Changing a minibinder against a mobile element protein from Enterobacterales

Target sequence: MALNDSKIRAAKPLAKSYKLTDSQGLYLTVSASGAKLWYFRYRLGGKENRLAFGPYPQTTLSEAREKRDAARNKRPAFGDRRQSSTSVSP

Starting binder: SKKIKKLLKKARKYIKKIAKKTGKSVYDILLILYRKFGSNIDEDSFATVFDTLDKNGNGNGKLSFEQFELFILFFFEDSEYEKIYKFLKKLLKQ

Computed backbone of the complex, before any changes:
């Protein structure tokens, strides 16, 4: 089932990192050091790719879900239109 | 583990020395490392996570060790840490 803040806060580090799955490609990795890191995984052309959204709690559960939804909209099954050649880096 | 933390502390020191020697930013050096050793993560995430971590630290673009460790955890596999360290040592000798 989907995550909630209680489950995330209760997650303890183990000897190896592990994943807590939310939904629609969003998951949280709990590292052996105790760091909780948001990722979004998706498939493109049969390959798995992923985005990093930031650490919990600086990136909250609701913010991570917003980033997931935004990322899913930018990557429809076909025809990503956002491919401007202009540099947009900060 | 404690071995990995020691390795990462040395790597951070080398990155800072290379930055000083070459005039490149810590960010630029991390991006070079990512392109050589990084996992399958979109580079747009790279800038966003770096800026987030830097703002929670000193905001001077150098990351504290805690922020550096988090950054490495995001973008690099444990299996690559030794390779990264050796690469940085080699660059510093040049």
């Amino acid at each position: 089932m989907a995550l909630n803040d209680s489950k995330i806060r209760a997650a303890k580090p183990l000897a190896k990192s592990y994943k807590l799955t939310d939904s629609q490609g969003l998951y949280l990795t709990v590292s052996a050091s105790g760091a909780k890191l948001w990722y979004f995984r998706y498939r493109l052309g049969g390959k798995e790719n992923r985005l990093a959204f930031g650490p919990y709690p600086q990136t909250t559960l609701s913010e991570a879900r917003e980033k997931r939804d935004a990322a899913r909209n930018k990557r429809p099954a076909f025809g990503d239109r956002r491919q401007s050649s202009t540099s947009v880096s900060p | 583990s404690k071995k990995i933390k020691k390795l990462l502390k040395k790597a951070r020191k080398y990155i800072k020395k290379i930055a000083k020697k070459t005039g490149k930013s810590v960010y630029d050096i991390l991006l070079i490392l990512y392109r050589k050793f990084g996992s399958n993560i979109d580079e747009d995430s790279f800038a966003t996570v770096f800026d987030t971590l830097d703002k929670n630290g000193n905001g001077n673009g150098k990351l504290s060790f805690e922020q550096f460790e988090l950054f490495i955890l995001f973008f690099f596999e444990d299996s690559e840490y030794e390779k990264i360290y050796k690469f940085l040592k080699k660059l510093l000798k040049q």

All structures and outcomes here are computed rather than measured, so they are plausible but untested predictions.

1. Q: The starting binder has no reliable placement on the target, so its loop residue I41 has no assignable contacts. What does I41Y do? A: The candidate ranks lower, and the starting binder remains the parent. The tyrosine version cannot be placed reliably either, so contacts do not explain the result.

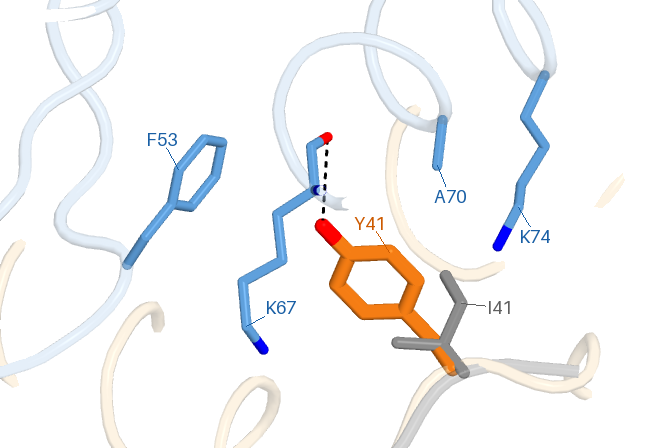
I41Y near target F53, K67, A70 and K74, with the old binder laid onto the new pose (old side chain gray, new one orange, target residues blue). Here and below, any dashes link polar atoms that lie close in one sampled model; the text counts only contacts that most of the models share.

2. Q: Binder F74, in helix 4, likewise has no defined partners. How does F74M fare? A: Predicted binding is stronger, and this becomes the parent. The binder now settles against the target's strands, with M74 resting on target L37, Y39, A52 and G54 and its backbone hydrogen bonding to Y39. Flexible methionine probably fits this nonpolar patch better than a rigid ring.

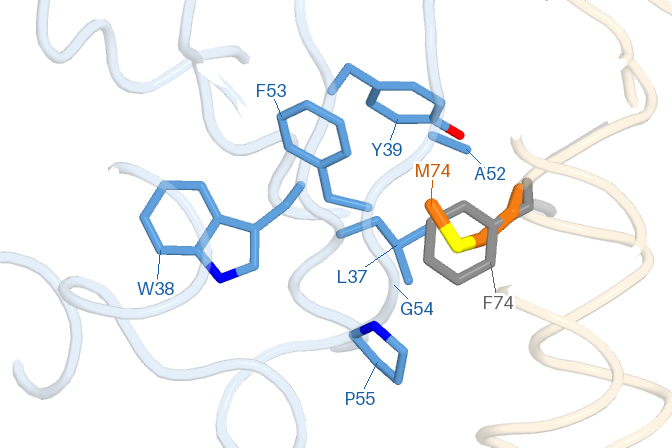
F74M with target L37, Y39, A52, G54 and their neighbors.

3. Q: Binder loop residue D42 pairs backbones with target R50, hydrogen bonds to Y42, touches L51 and forms a salt bridge with R75. In helix 3, V49 lies against target A52, while S79 in helix 5 has no lasting contact. What about D42S/V49Q/S79D? A: The candidate comes out ahead in the prediction, and all three changes are kept. S42 retains only the backbone pairing, D79 has no partner, and binder N40 gains a hydrogen bond to target R50 as M74 loses its packing against Y39. Q49 still touches target A52 and adds hydrogen bonds to the backbone of A52 and F53. These may outweigh the losses, though no change is isolated.

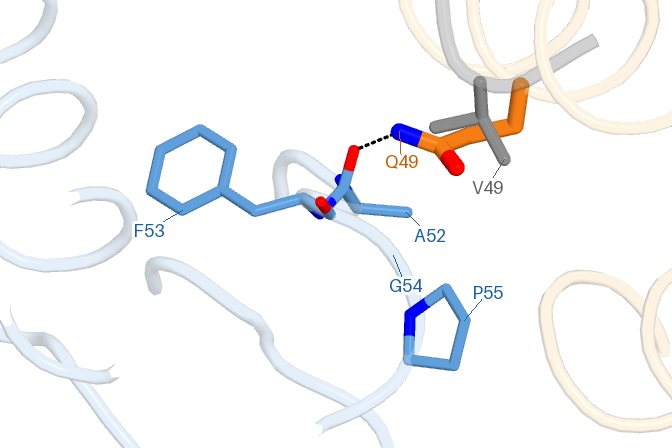
V49Q beside target A52, F53, G54 and P55.

4. Q: Binder loop residue N40 hydrogen bonds to target R50 and the backbone of E48, and also pairs backbones with R50. In helix 4, L70 touches target P55 and F75 touches target A52. What follows from N40D/L70N/F75Y? A: The set is computed to be strongly unfavorable and is dropped. No dependable binding geometry remains. Losing the amide's hydrogen bond donor or making two nonpolar contacts more polar could be responsible.

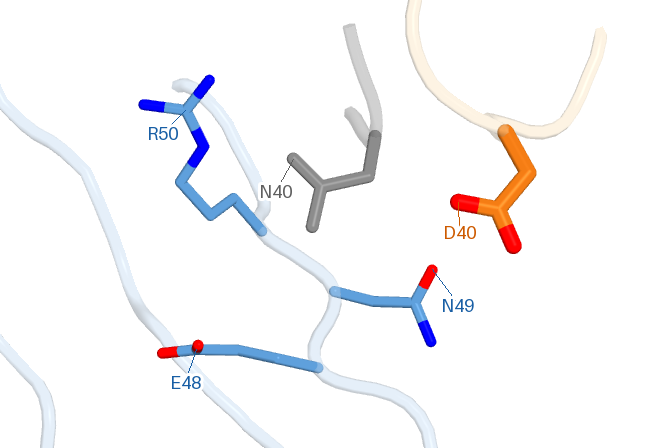
N40D near target E48, N49 and R50, with the candidate laid onto the parent's pose.

5. Q: Between binder L70 and F75, which meet target P55 and A52, L73 grazes target S31, S33, A35, L37 and Y39. How does L70A/L73G/F75G compare? A: It ranks far lower, so the parent stays. The model cannot place this binder with confidence. The changes remove much nonpolar surface, and two glycines may also loosen helix 4.

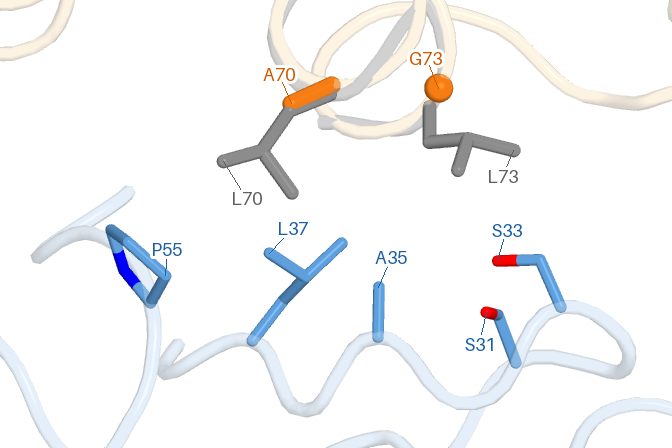
L73G and L70A near target S31, S33, A35, L37 and P55, overlaid on the parent's pose.

6. Q: What happens with F75E alone, where the binder's ring lies against target A52? A: Predicted binding is much weaker, and F75 is retained. The complex loses its defined arrangement, probably because a charged carboxylate is a poor partner for alanine's methyl group and is costly to bury.

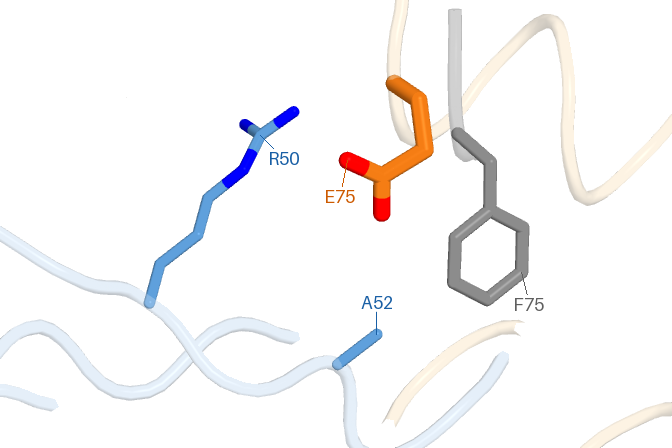
F75E beside target R50 and A52.

7. Q: Binder L70 contacts target P55, while M74 contacts target L37 and bonds through its backbone to Y39. What is the effect of L70V/M74Q? A: The pair is expected to reduce affinity greatly and is discarded. No clear placement emerges. Glutamine is about as long as methionine but polar, which may suit L37 poorly, although the shorter valine could share the blame.

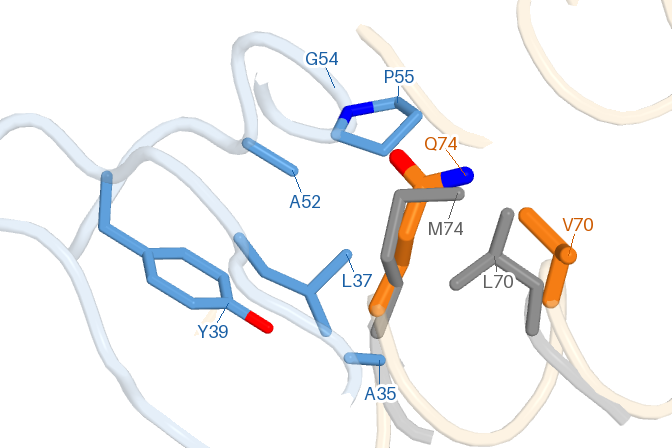
M74Q and L70V with target A35, L37, Y39, A52, G54 and P55.

8. Q: Binder N40 bonds to target E48 and R50, and L73 lightly brushes the target surface around A35 and L37. How does N40R/L73Y do? A: It comes out behind in the prediction and is not kept. Y73 rests on target S33 and A35, but R40 keeps only the backbone pairing with R50. Binder S39 also loses a hydrogen bond to target R50, and I41 loses contact with target L51. Placing one arginine next to another may disturb this loop, though the tyrosine's part cannot be separated.

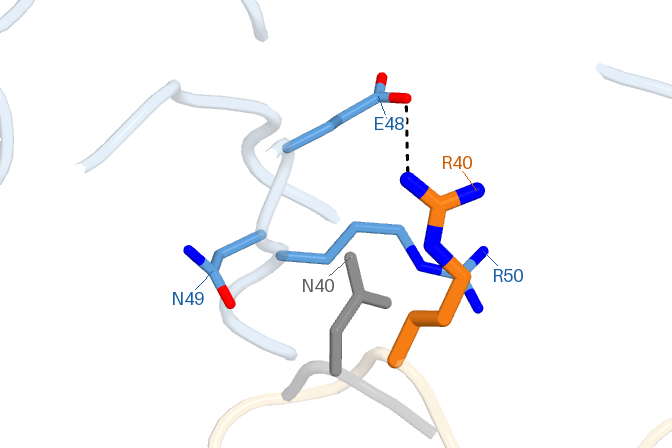
N40R beside target E48, N49 and R50.

9. Q: Binder I41 lies against target Y39, R50 and L51, while D44 in the same loop has no steady partner. What does I41V/D44E bring? A: The pair is computed to be favorable and is carried forward. V41 touches target Y39, R50 and A52, and E44 reaches L51. Valine may fit more easily while glutamate's extra methylene adds reach, but either change could account for the gain.

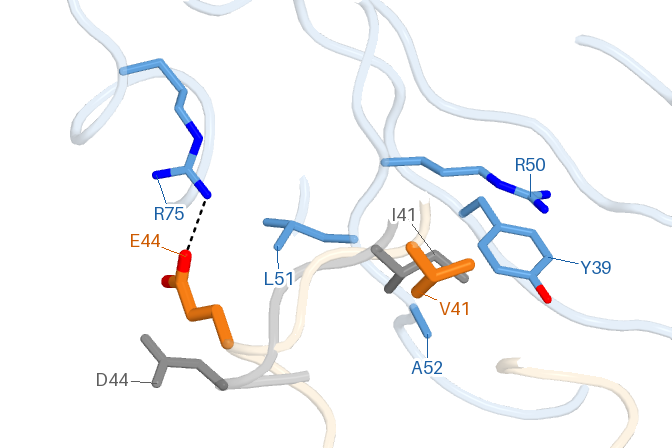
I41V and D44E with target Y39, R50, L51, A52 and R75.

10. Q: In this parent, the backbone of binder L73 hydrogen bonds to target Y39. Where does L73A rank? A: Far lower, and leucine stays. A73 only skims target L37 and Y39, and the hydrogen bond is gone. Since alanine has the same backbone, the leucine side chain probably helps position this part of helix 4.

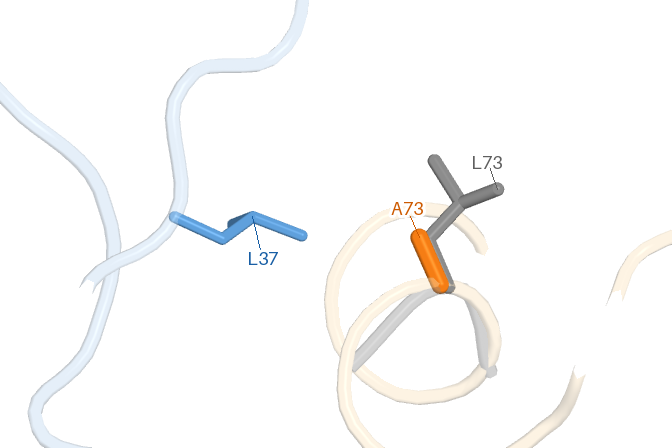
L73A near target L37, with the old binder laid onto the new pose.

11. Q: Binder S42 pairs backbones with target R50, and M74 touches target L37 and A52 while bonding to Y39. What comes of S42D/M74I? A: The candidate comes out far behind in the prediction and is set aside. D42 keeps the pairing and regains its contacts with target Y42 and L51. I74 holds on to L37 and Y39 but loses A52, which suggests that the cost lies at position 74, although this pair cannot establish it.

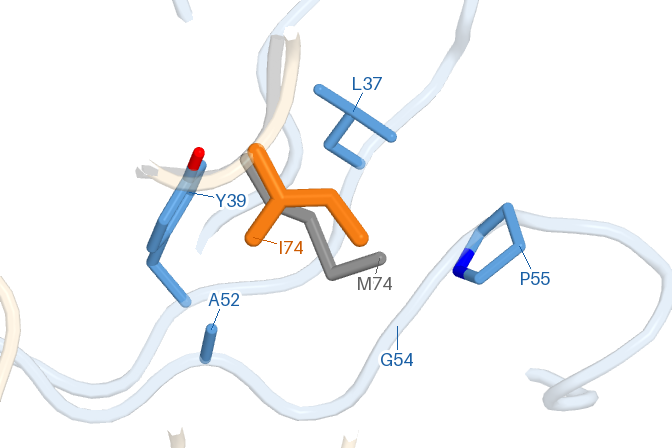
M74I with target L37, Y39, A52, G54 and P55.

12. Q: Binder G38 sits in a loop and makes no persistent contact with the target. What does G38P do? A: It is expected to enhance affinity and joins the parent. P38 has no steady contact either, so contacts offer no explanation. Proline may stiffen the loop just ahead of the residues that pair with target R50.

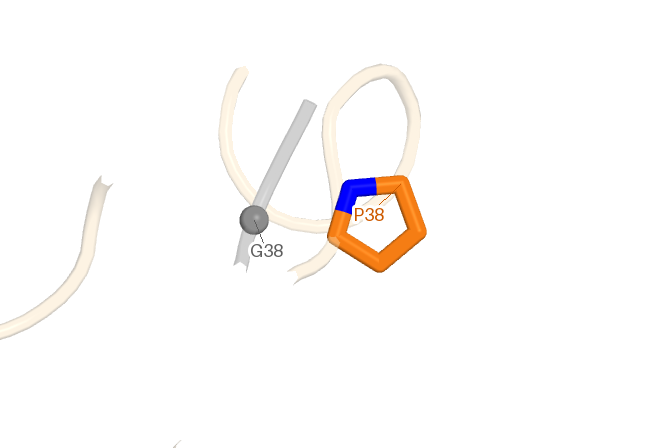
G38P, with no target residue close enough to be drawn.

13. Q: Binder M74 now spans target L37, A52 and G54, with its backbone bonded to Y39. How does M74I fare by itself? A: Predicted binding is much weaker, and the parent is unchanged. I74 keeps L37 and the backbone bond but loses A52 and G54. Binder S45 and Q49 now lean on target A52, while F75 leaves it and Q49 loses its bond to target F53. The shorter, branched isoleucine apparently cannot span the same patch.

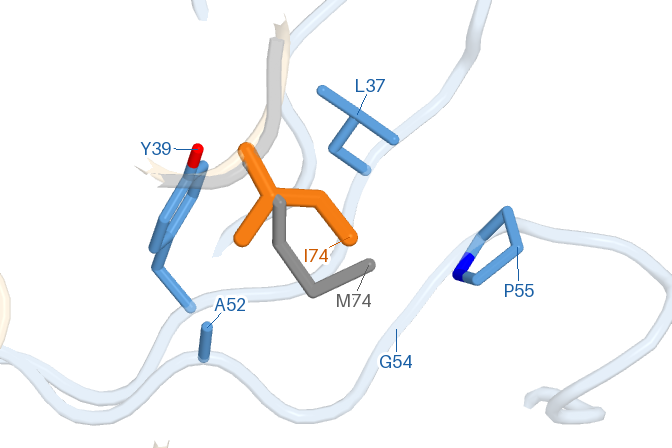
M74I among target L37, Y39, A52, G54 and P55.

14. Q: Binder V41 touches target Y39 and R50, L70 touches target P55, and L73 makes glancing contacts around target L37. What about V41P/L70V/L73V? A: The set ranks much lower and is dropped. P41 and V70 keep the same partners, V73 rests on target L37, and binder S45 gains contact with A52. However, binder N40 loses both its backbone pairing and its other hydrogen bond with target R50. Proline may distort the loop here, and the valines may weaken helix 4.

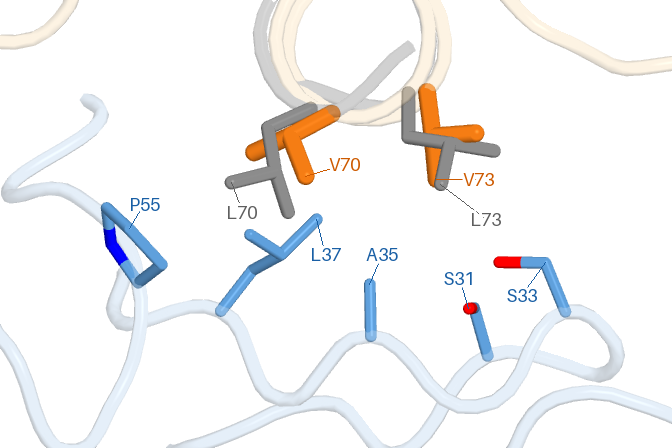
L73V and L70V near target S31, S33, A35, L37 and P55.

15. Q: Binder loop residue S64 has no regular partner on the target. How does S64N compare? A: It comes out ahead in the prediction and becomes the parent. N64 also lacks a steady contact, but binder S42 now touches target L51. Any benefit is probably indirect, and its cause is unclear.

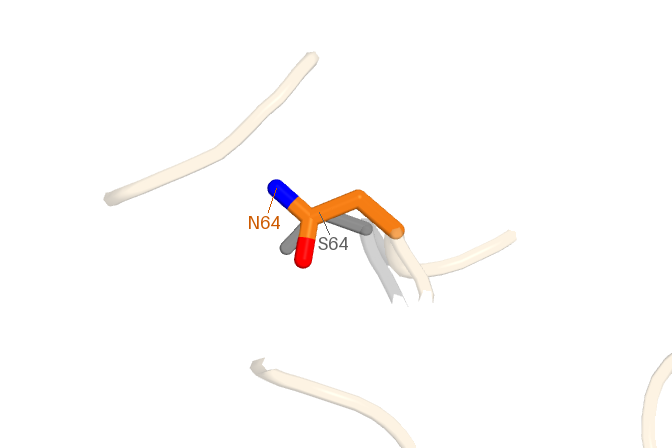
S64N, with no target residue near enough to show.

16. Q: Binder M74 still covers target L37, A52 and G54 and bonds to Y39. What is the effect of M74V? A: The change is computed to be highly unfavorable and is not adopted. The binder no longer docks in a trustworthy way. Valine is nonpolar but probably too short for this patch, and it is less suited to a helix.

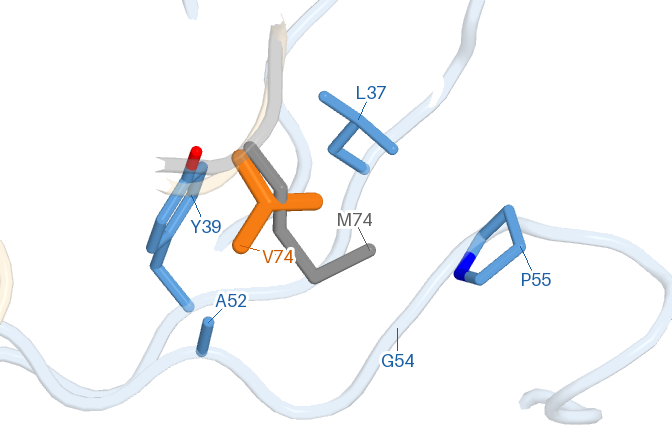
M74V near target L37, Y39, A52, G54 and P55, with the candidate laid onto the parent's pose.

17. Q: With the same contacts at binder M74, what does M74R do? A: It is expected to reduce affinity sharply, so methionine stays. The model finds no convincing placement. Arginine has length and flexibility, but it would likely bring a charge onto a nonpolar surface.

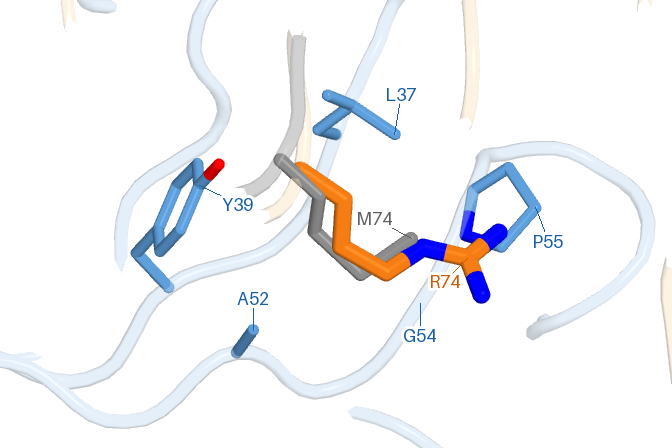
M74R with target L37, Y39, A52, G54 and P55.

18. Q: Binder L70 meets target P55, L73 brushes the area around target L37, and M74 covers target L37, A52 and G54. How does L70K/L73E/M74F fare? A: It ranks far lower, and the parent stands. The binding geometry is again uncertain, as it was when the starting binder carried F74. Both the ring and the two new charges on the contact face may contribute.

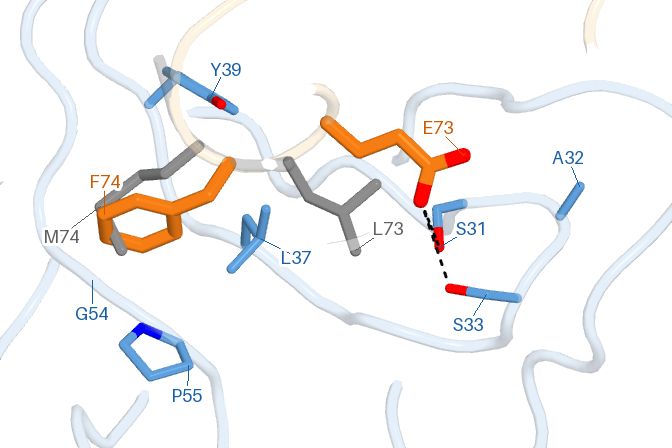
M74F and L73E near target S31, S33, L37, Y39, G54 and P55.

The best design is candidate 15, which carries G38P/I41V/D42S/D44E/V49Q/S64N/M74 in place of F74/S79D. It ranks far higher than the start, and its interface is predicted with confidence.

Final binder: SKKIKKLLKKARKYIKKIAKKTGKSVYDILLILYRKFPSNVSEESFATQFDTLDKNGNGNGKLNFEQFELFILMFFEDDEYEKIYKFLKKLLKQ

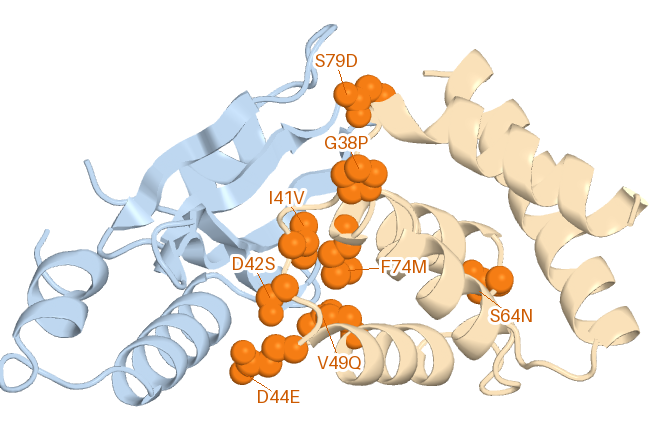
The whole final complex, with the target pale blue, the binder pale orange and side chains that differ from the start as orange spheres.

The predictions favor a nonpolar face on binder helix 4, laid against the target's strands. The clearest preference is for a long, flexible, uncharged methionine at position 74, covering target L37, A52 and G54 with a backbone bond to Y39. Around it, the favored residues are L70 on target P55, F75 on target A52, and L73, which matters despite its light contacts. Position 70 is changed only in combinations, so its needs are less certain.

The predictions also favor a binder loop that follows the target strand at R50. Binder N40 and S42 pair with that residue's backbone, V41 rests on target Y39 and R50, and polar S45 and Q49 in helix 3 bond to the backbone of target A52 and F53. Binder E44 and E77 add salt bridges to target K74 and R50, while P38 and N64 appear to help without steady contact.

The changes to avoid, by these predictions, are a ring, a branch near the backbone or a positive charge at binder position 74, shrinking L73, charging F75, and combinations that strip the hydrogen bonds between N40 and target R50.